The target is a DUF6966 domain-containing protein from the Pseudomonas syringae group, and the sequence used here may be a single domain of it. The binder is a helical minibinder of 77 residues.

Target sequence: MDKKTEELISLLDELIAVLESDGEEHWSQWMRDARSQLANSDPSGIAKLRSAYGGMGSFNDLVLGQSYRDGVLCWKSGYGELNQRFYGLRDEVYRVLGDCCLC

Starting binder sequence: MSELERIVEEIRELFAKGPGGSTRVYFAVLDKLVENGPGSLTPEEKEFLIFAYERNAKRYPDKAELFRRLLREAMKQ

Structure prediction before any mutation:
């Protein structure tokens, strides 16, 4: 497994942990599926990750730290730090994807 | 159809072209705004719409006026 793929998997592990700490199941499963494909040297993993970025409502628009209950939005304690961590990991994965040569 | 309803439908059509997955809370708040008016929104919901406007206008500058009109409707008394 080349070094770029190893770096990407390491970033995904951190990203998945952050998503799951907030209970974000949709994108956590998306990232787990992509990670599994990369770990098996399946180039579909790159395509899966890239398809998460771009367009309105994509992974780029995700905000963590929200609880929506009985028609009311509430913010969880610590959501600022959570989102700063999340945004950093999301951006870093995107940058590594641009450099990835699983071709 | 009211101006607010028209704005929200136009925004919904834009997001429908994307991959989805990240808009559930956003549209829940927008639906509440349409159904119950701006006075129904909590301060936290209004803060979220301000946050969403700032991000959407930055990322999608060709749609910024649409998001600004939405925010104007949401902040009416």
């Amino acid at each position: 497994m080349d070094k770029k793929t190893e770096e990407l998997i390491s970033l995904l592990d951190e990203l998945i942990a952050v998503l799951e700490s907030d209970g974000e199941e949709h994108w956590s499963q998306w990232m787990r599926d992509a990670r599994s494909q990369l770990a098996n040297s399946d180039p579909s993993g790159i395509a899966k990750l890239r398809s998460a970025y771009g367009g309105m409502g994509s992974f780029n628009d995700l905000v963590l730290g929200q609880s929506y209950r009985d028609g009311v939005l509430c913010w969880k304690s610590g959501y600022g730090e959570l989102n700063q961590r999340f945004y950093g990991l999301r951006d870093e994965v995107y940058r590594v994807l641009g450099d990835c040569c699983l071709c | 159809m009211s101006e607010l309803e028209r704005i929200v439908e136009e925004i919904r059509e834009l997001f429908a072209k994307g991959p989805g997955g990240s808009t559930r809370v956003y549209f829940a708040v927008l639906d509440k705004l349409v159904e119950n008016g701006p006075g129904s929104l909590t301060p936290e919901e209004k803060e979220f719409l301000i946050f969403a406007y700032e991000r959407n206008a930055k990322r999608y500058p060709d749609k910024a006026e649409l998001f600004r009109r939405l925010l104007r409707e949401a902040m009416k008394q």

The site on the target includes an acidic stretch at D22 and E24, a loop and helix running from G55 to V63, and strands carrying Q66, Y68, L73 and W75. All structures and binding effects described here are computed, not measured in a laboratory. Each step makes one mutation in the parent sequence, meaning the best binder so far, and is compared with that parent.

## Step 1: R59L

Binder R59, in helix 3, rests against target N60, hydrogen-bonds to its backbone and forms a salt bridge with D61, though it also lies near the positive R90. Per the model, R59L probably lowers affinity for the target. The mutant cannot be placed reliably, so its contacts are unknown. Losing the polar bonds likely costs more than is saved in repulsion from R90. R59 stays.

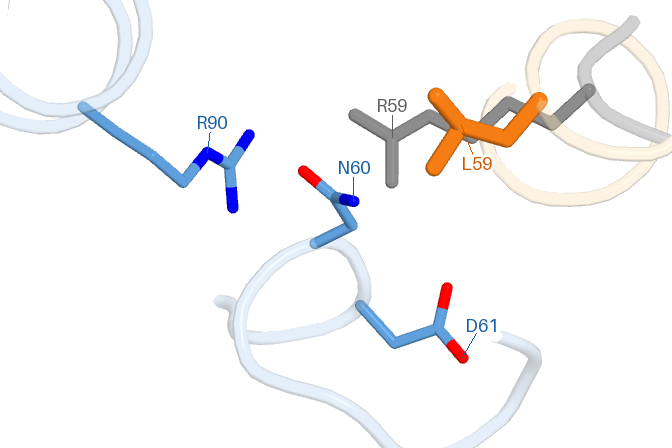
R59L beside target N60, D61 and R90, with the old side chain gray, the new one orange and target residues blue. Only one of the repeated predictions is pictured each time, with dashes for its possible hydrogen bonds; some don't hold up in repeat predictions, and the text doesn't count them.

## Step 2: F51I

F51, in binder helix 3, lies against target V63. The predicted effect of F51I is to leave binding about as it is. Isoleucine only grazes target W75, while binder V25 gains contact with target L73 and binder R55 loses its hydrogen bond to the N60 backbone. The ring appears dispensable, but the mutation is not kept.

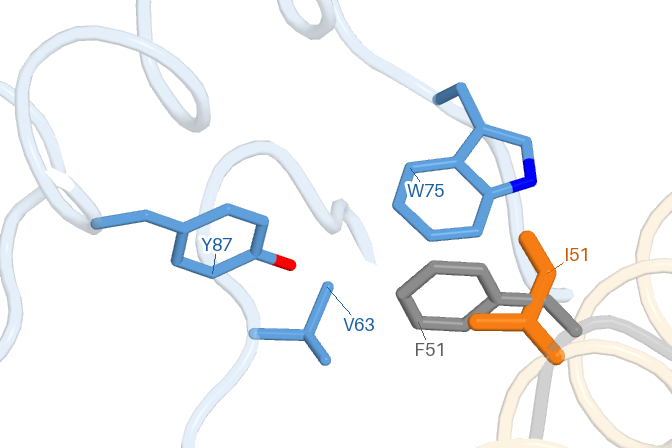
F51I with target V63, W75 and Y87.

## Step 3: F15Y

F15 sits in a binder loop, against target M56 and G57. F15Y is predicted to render the binder more potent at binding the target. Tyrosine keeps the same partners, and the backbone of binder A28 gains a hydrogen bond to target Y68, while binder S22 and R55 lose some contacts. A hydroxyl may suit this loop's polar backbone, but the contacts do not clearly explain the gain. Y15 joins the parent sequence.

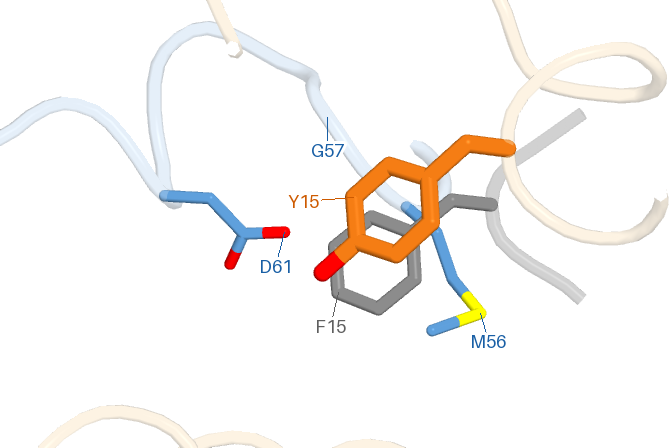
F15Y with target M56, G57 and D61.

## Step 4: E45A

E45, in binder helix 3, leans on target L73 and hydrogen-bonds to its backbone. Scoring E45A suggests much poorer predicted binding to the target. No dependable bound structure emerges. The glutamate probably anchors helix 3 to the target strand through a bond that a methyl group cannot make, and it is retained.

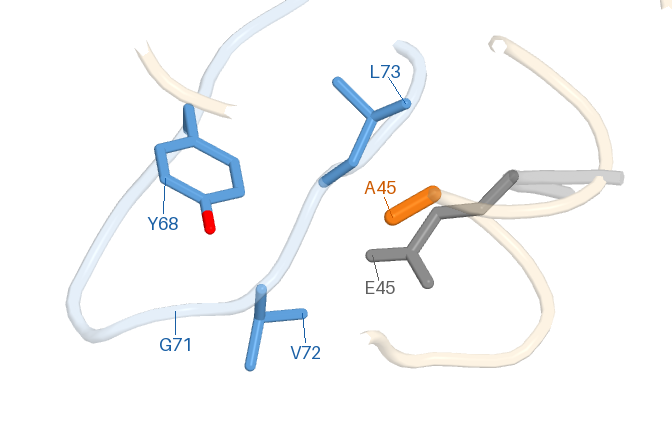
E45A with target Y68, G71, V72 and L73.

## Step 5: E44V

The neighbouring binder residue, E44, contacts target W75. Per the model, E44V probably boosts affinity by a large margin. Valine settles against target L73 instead, and hydrogen bonds appear from binder A16, G21 and S22 to target M56, E24 and V63, respectively. The bond from binder A28 to Y68 disappears. A compact nonpolar side chain likely suits the hydrophobic L73 and W75 surface better than a carboxylate does. V44 is carried forward.

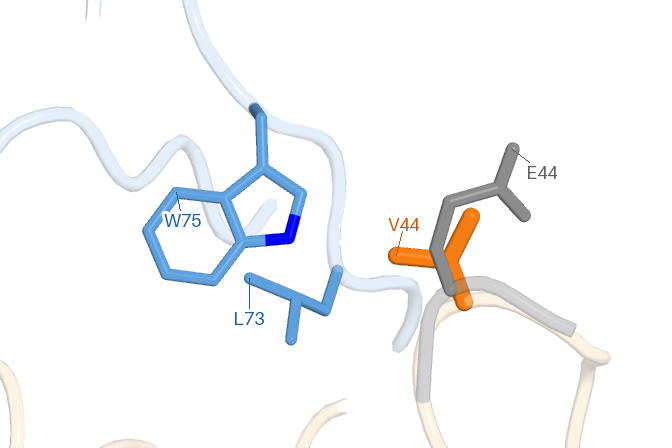
E44V with target L73 and W75.

## Step 6: F48Y

F48, a turn further along binder helix 3, fits against target Q66, L73 and W75. F48Y leaves computed binding roughly where it is. Tyrosine keeps Q66 and L73 but loses W75, and contacts rearrange between binder A16 and S22. The shared ring probably does most of the work, with no net benefit from the hydroxyl. F48 stays.

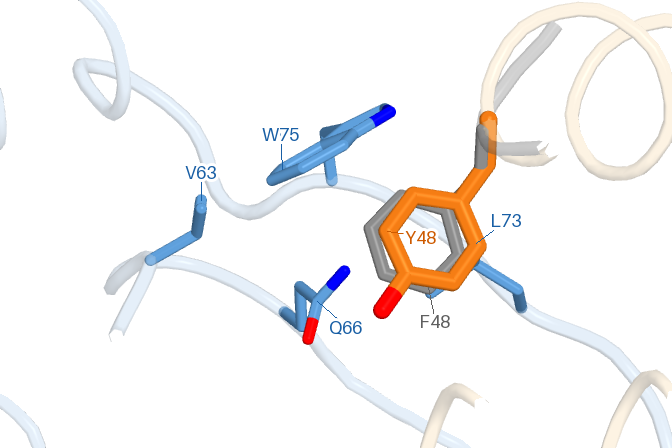
F48Y with target V63, Q66, L73 and W75.

## Step 7: G20M

G20, in the loop before binder helix 2, only brushes target E24, H26, W27 and L62. G20M renders the modelled binder far less potent at binding. Methionine makes just glancing contact with target H26, W27 and G57. The hydrogen bonds gained in step 5 vanish, and binder S22 bonds to W27 and G57 instead. The turn may need glycine's small size or backbone freedom, and G20 is retained.

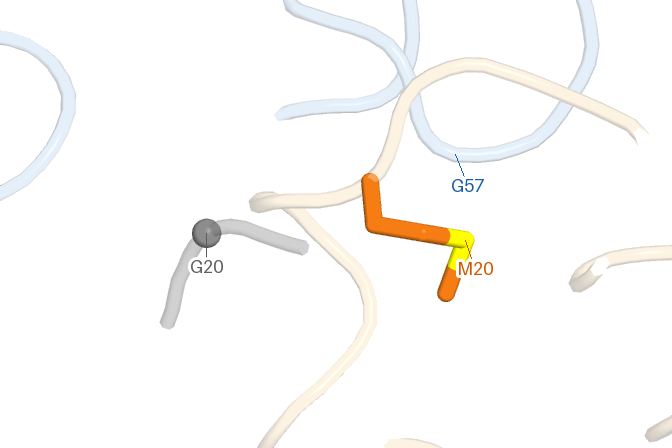
G20M near target G57, with the old binder laid onto the new pose.

## Step 8: G21R

G21, at the start of binder helix 2, hydrogen-bonds through its backbone to target E24. Scoring G21R suggests better predicted binding. Arginine keeps that bond and adds a salt bridge with target D22 and hydrogen bonds to the D22 and Q66 backbones, despite the positive K76 nearby. Binder Y60 and K63 also gain contact with target D61 and M56, respectively. A side chain that donates hydrogen bonds plausibly suits this acidic stretch, though the step does not isolate the role of charge. R21 enters the parent sequence.

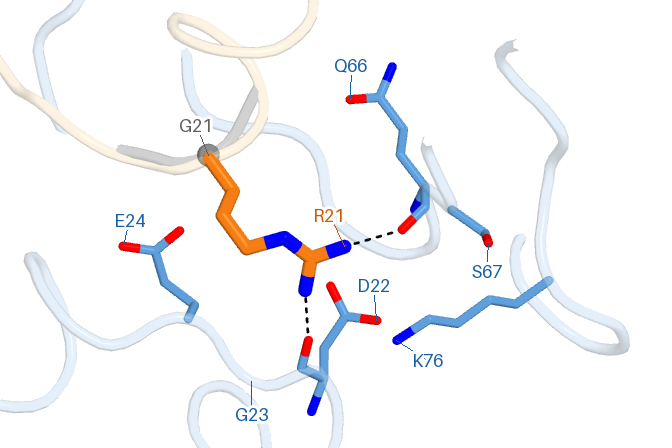
G21R with target D22, G23, E24, Q66, S67 and K76.

## Step 9: G20A

Binder G20, now next to arginine, still skims target E24, H26, W27 and L62. Per the model, G20A probably lowers affinity sharply. Alanine finds no stable partner, and binder R21 loses its bonds to target D22 and E24. Since even a methyl group is disruptive, the loop likely adopts a shape that glycine fits best. The parent sequence stands.

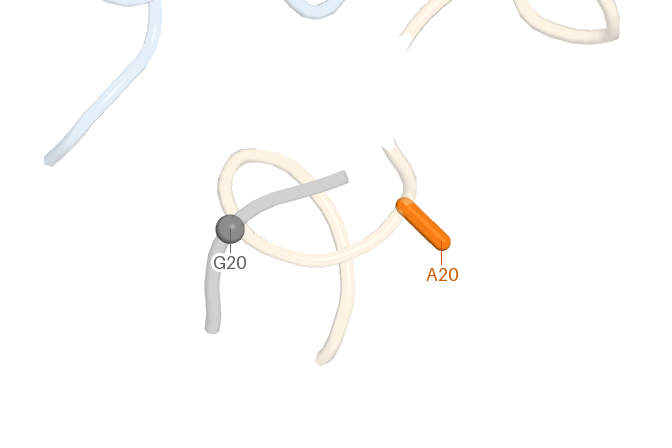
G20A, with the old binder laid onto the new pose and no target residue close enough to draw.

## Step 10: P19E

P19, in the same binder loop, lightly touches target H26 and G57. The expected effect of P19E is to leave binding essentially as is. Glutamate lies more firmly against H26, with no changes elsewhere. This position seems peripheral enough that closer contact adds little, and P19 stays.

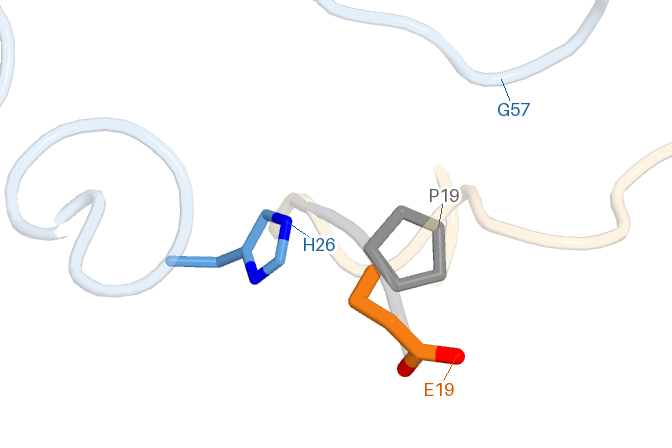
P19E with target H26 and G57.

## Step 11: R21Y

Binder R21 pairs with target D22 and hydrogen-bonds to D22, E24 and Q66. R21Y is predicted to render the binder less potent at binding. Tyrosine gives up those bonds and lies against target H26, while binder S22 trades V63 for W27, S58 and D61. The rigid, bulky ring probably cannot fit where it would bond with the acidic stretch. R21 is retained.

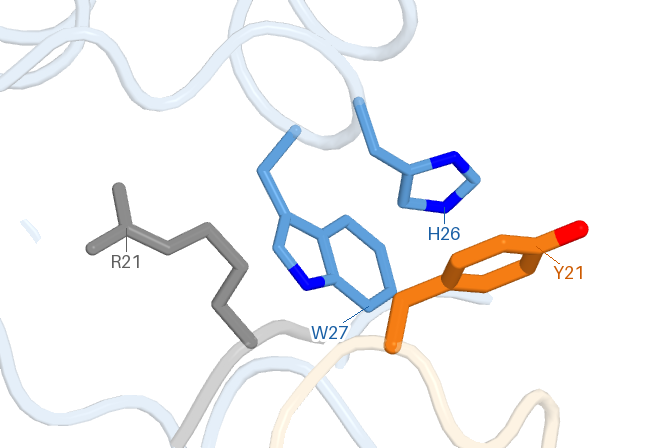
R21Y near target H26 and W27, with the old binder laid onto the new pose.

## Step 12: R21S

The same binder arginine, which reaches target D22 and Q66 close to K76, now becomes serine. Scoring R21S suggests roughly unchanged predicted binding. Serine keeps the backbone bond to target E24 and also bonds to it through its hydroxyl. The salt bridge therefore seems unnecessary, as a small polar residue that avoids repulsion from K76 does about as well. The parent sequence keeps R21.

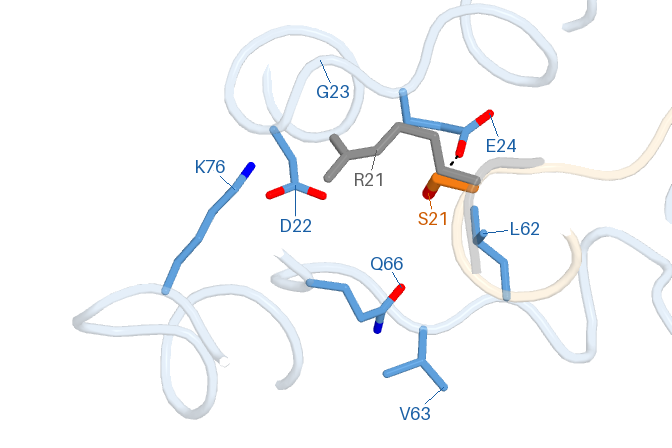
R21S with target D22, G23, E24, L62, V63, Q66 and K76.

## Step 13: K63Q

K63, in binder helix 4, lies alongside target M56. Per the model, K63Q probably does not alter affinity appreciably. Glutamine maintains the contact, which likely depends on the methylene groups both residues share more than on charge. K63 stays.

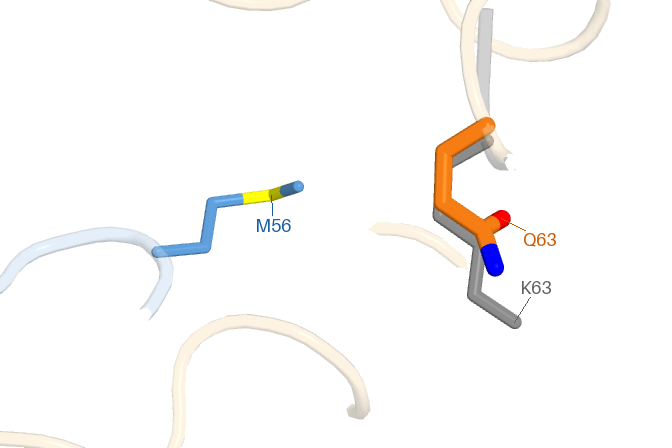
K63Q with target M56.

## Step 14: E45W

Binder E45 holds target L73 through both packing and a hydrogen bond to its backbone. What E45W does to predicted binding is weaken it greatly. The complex is too uncertain to assign new contacts. With both alanine and tryptophan faring badly, the likely requirement is a well-placed hydrogen-bond acceptor, which bulk cannot replace. E45 is retained.

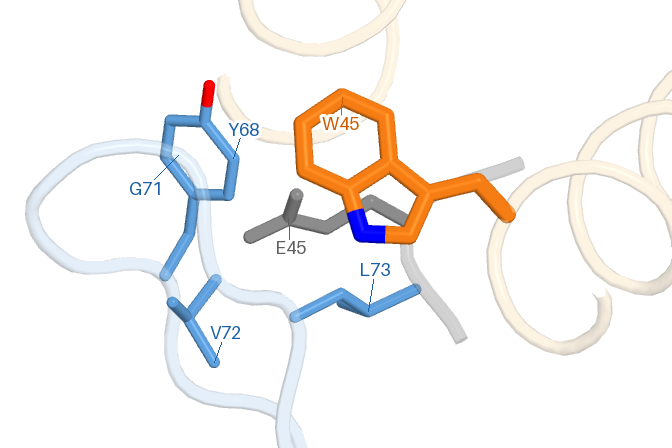
E45W with target Y68, G71, V72 and L73.

## Step 15: G20K

Binder G20, in faint contact with target E24, H26, W27 and L62, now becomes lysine. G20K renders the modelled binder less potent at binding. Lysine merely grazes target G57, and binder R21 leaves D22 and E24 for H26 and W27. A side chain again appears to distort the turn, although the contacts do not explain why lysine costs less than alanine or methionine. G20 stays.

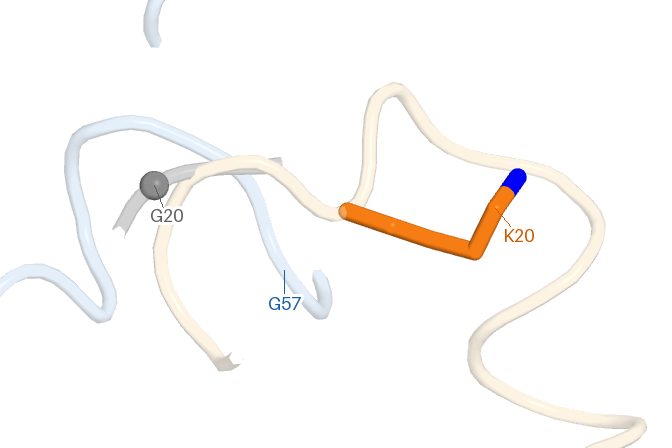
G20K near target G57, with the old binder laid onto the new pose.

## Step 16: Y60L

Y60, in the loop after binder helix 3, covers target G55, M56 and D61 and hydrogen-bonds to D61 and the G55 backbone. Scoring Y60L suggests poorer predicted binding. Leucine touches only M56, which gains contact with binder N56 and R59 but loses K63. Nonpolar packing apparently cannot replace the reach and hydroxyl of tyrosine, which is retained.

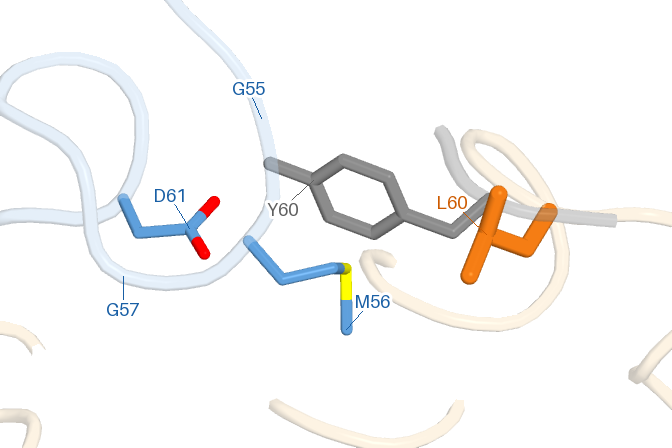
Y60L with target G55, M56, G57 and D61.

## Step 17: V25E

V25, in binder helix 2, nestles among target Q66, Y68 and L73. Per the model, V25E probably lowers affinity a great deal. Glutamate still meets Y68 and L73, but binder V44 parts from L73 and binder F48 from W75. Burying a charge on this largely nonpolar surface is likely costly and may loosen the packing around it. V25 stays.

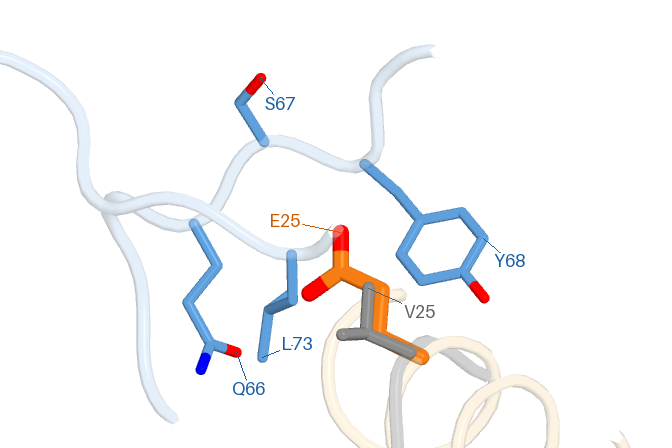
V25E with target Q66, S67, Y68 and L73.

## Step 18: L14P

L14, at the end of binder helix 1, touches target M56. The computed effect of L14P is to weaken binding. Proline still touches M56, and binder R21 gains a hydrogen bond to the target G23 backbone, so the contacts do not explain the loss. Proline lacks an amide hydrogen and may strain the helix end. The mutation is dropped.

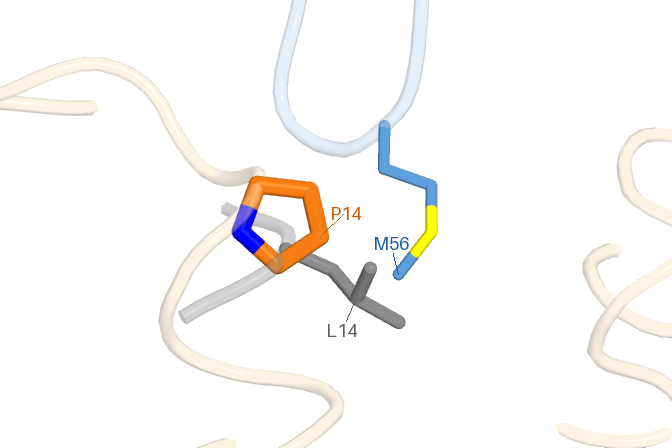
L14P with target M56.

## Step 19: V25Y

Binder V25, seated against target Q66, Y68 and L73, now becomes tyrosine. V25Y is predicted to render the binder far less potent at binding. The ring keeps those partners and adds S67, but the binder shifts on the target and its R21 loses the bonds to D22 and E24. The space probably cannot hold so large a residue without displacing helix 2. V25 is retained.

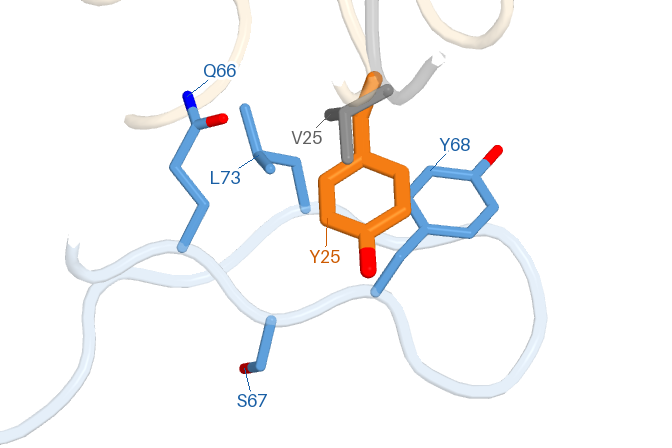
V25Y with target Q66, S67, Y68 and L73.

## The final design

The best design carries F15Y, E44V and G21R. It is predicted to bind far better than the starting sequence, and its interface is modelled with confidence.

Final binder sequence: MSELERIVEEIRELYAKGPGRSTRVYFAVLDKLVENGPGSLTPVEKEFLIFAYERNAKRYPDKAELFRRLLREAMKQ

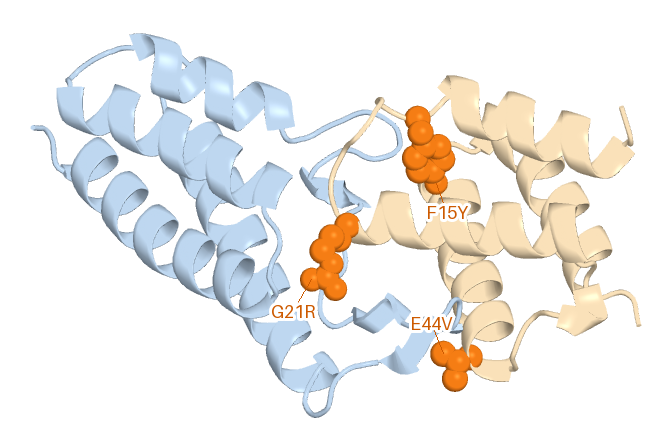
The whole final complex, with the target pale blue, the binder pale orange and side chains that differ from the start as orange spheres.

## What this target wants from a binder

Along the target strands bearing Y68, L73 and W75, the predictions favor compact nonpolar side chains, with valine preferred over glutamate at binder positions 25 and 44 and over tyrosine at 25. They also favor glutamate at 45, where it bonds to the target L73 backbone. Phenylalanine and tyrosine serve about equally at 48.

Around target G55 to D61, the predictions favor packing combined with polar groups: tyrosine at binder positions 15 and 60, arginine at 59, and leucine over proline at 14. By target D22 and E24, they favor a hydrogen-bond donor such as arginine or serine at binder position 21, preceded by glycine at 20, which matters despite making little contact. Binder positions 19, 51 and 63 tolerate the substitutions tried.

The changes predicted to hurt, and so to avoid, are a side chain at 20, a bulky ring at 21, negative charge or bulk at 25, proline at 14, and loss of the hydrogen-bonding groups at 45, 59 and 60.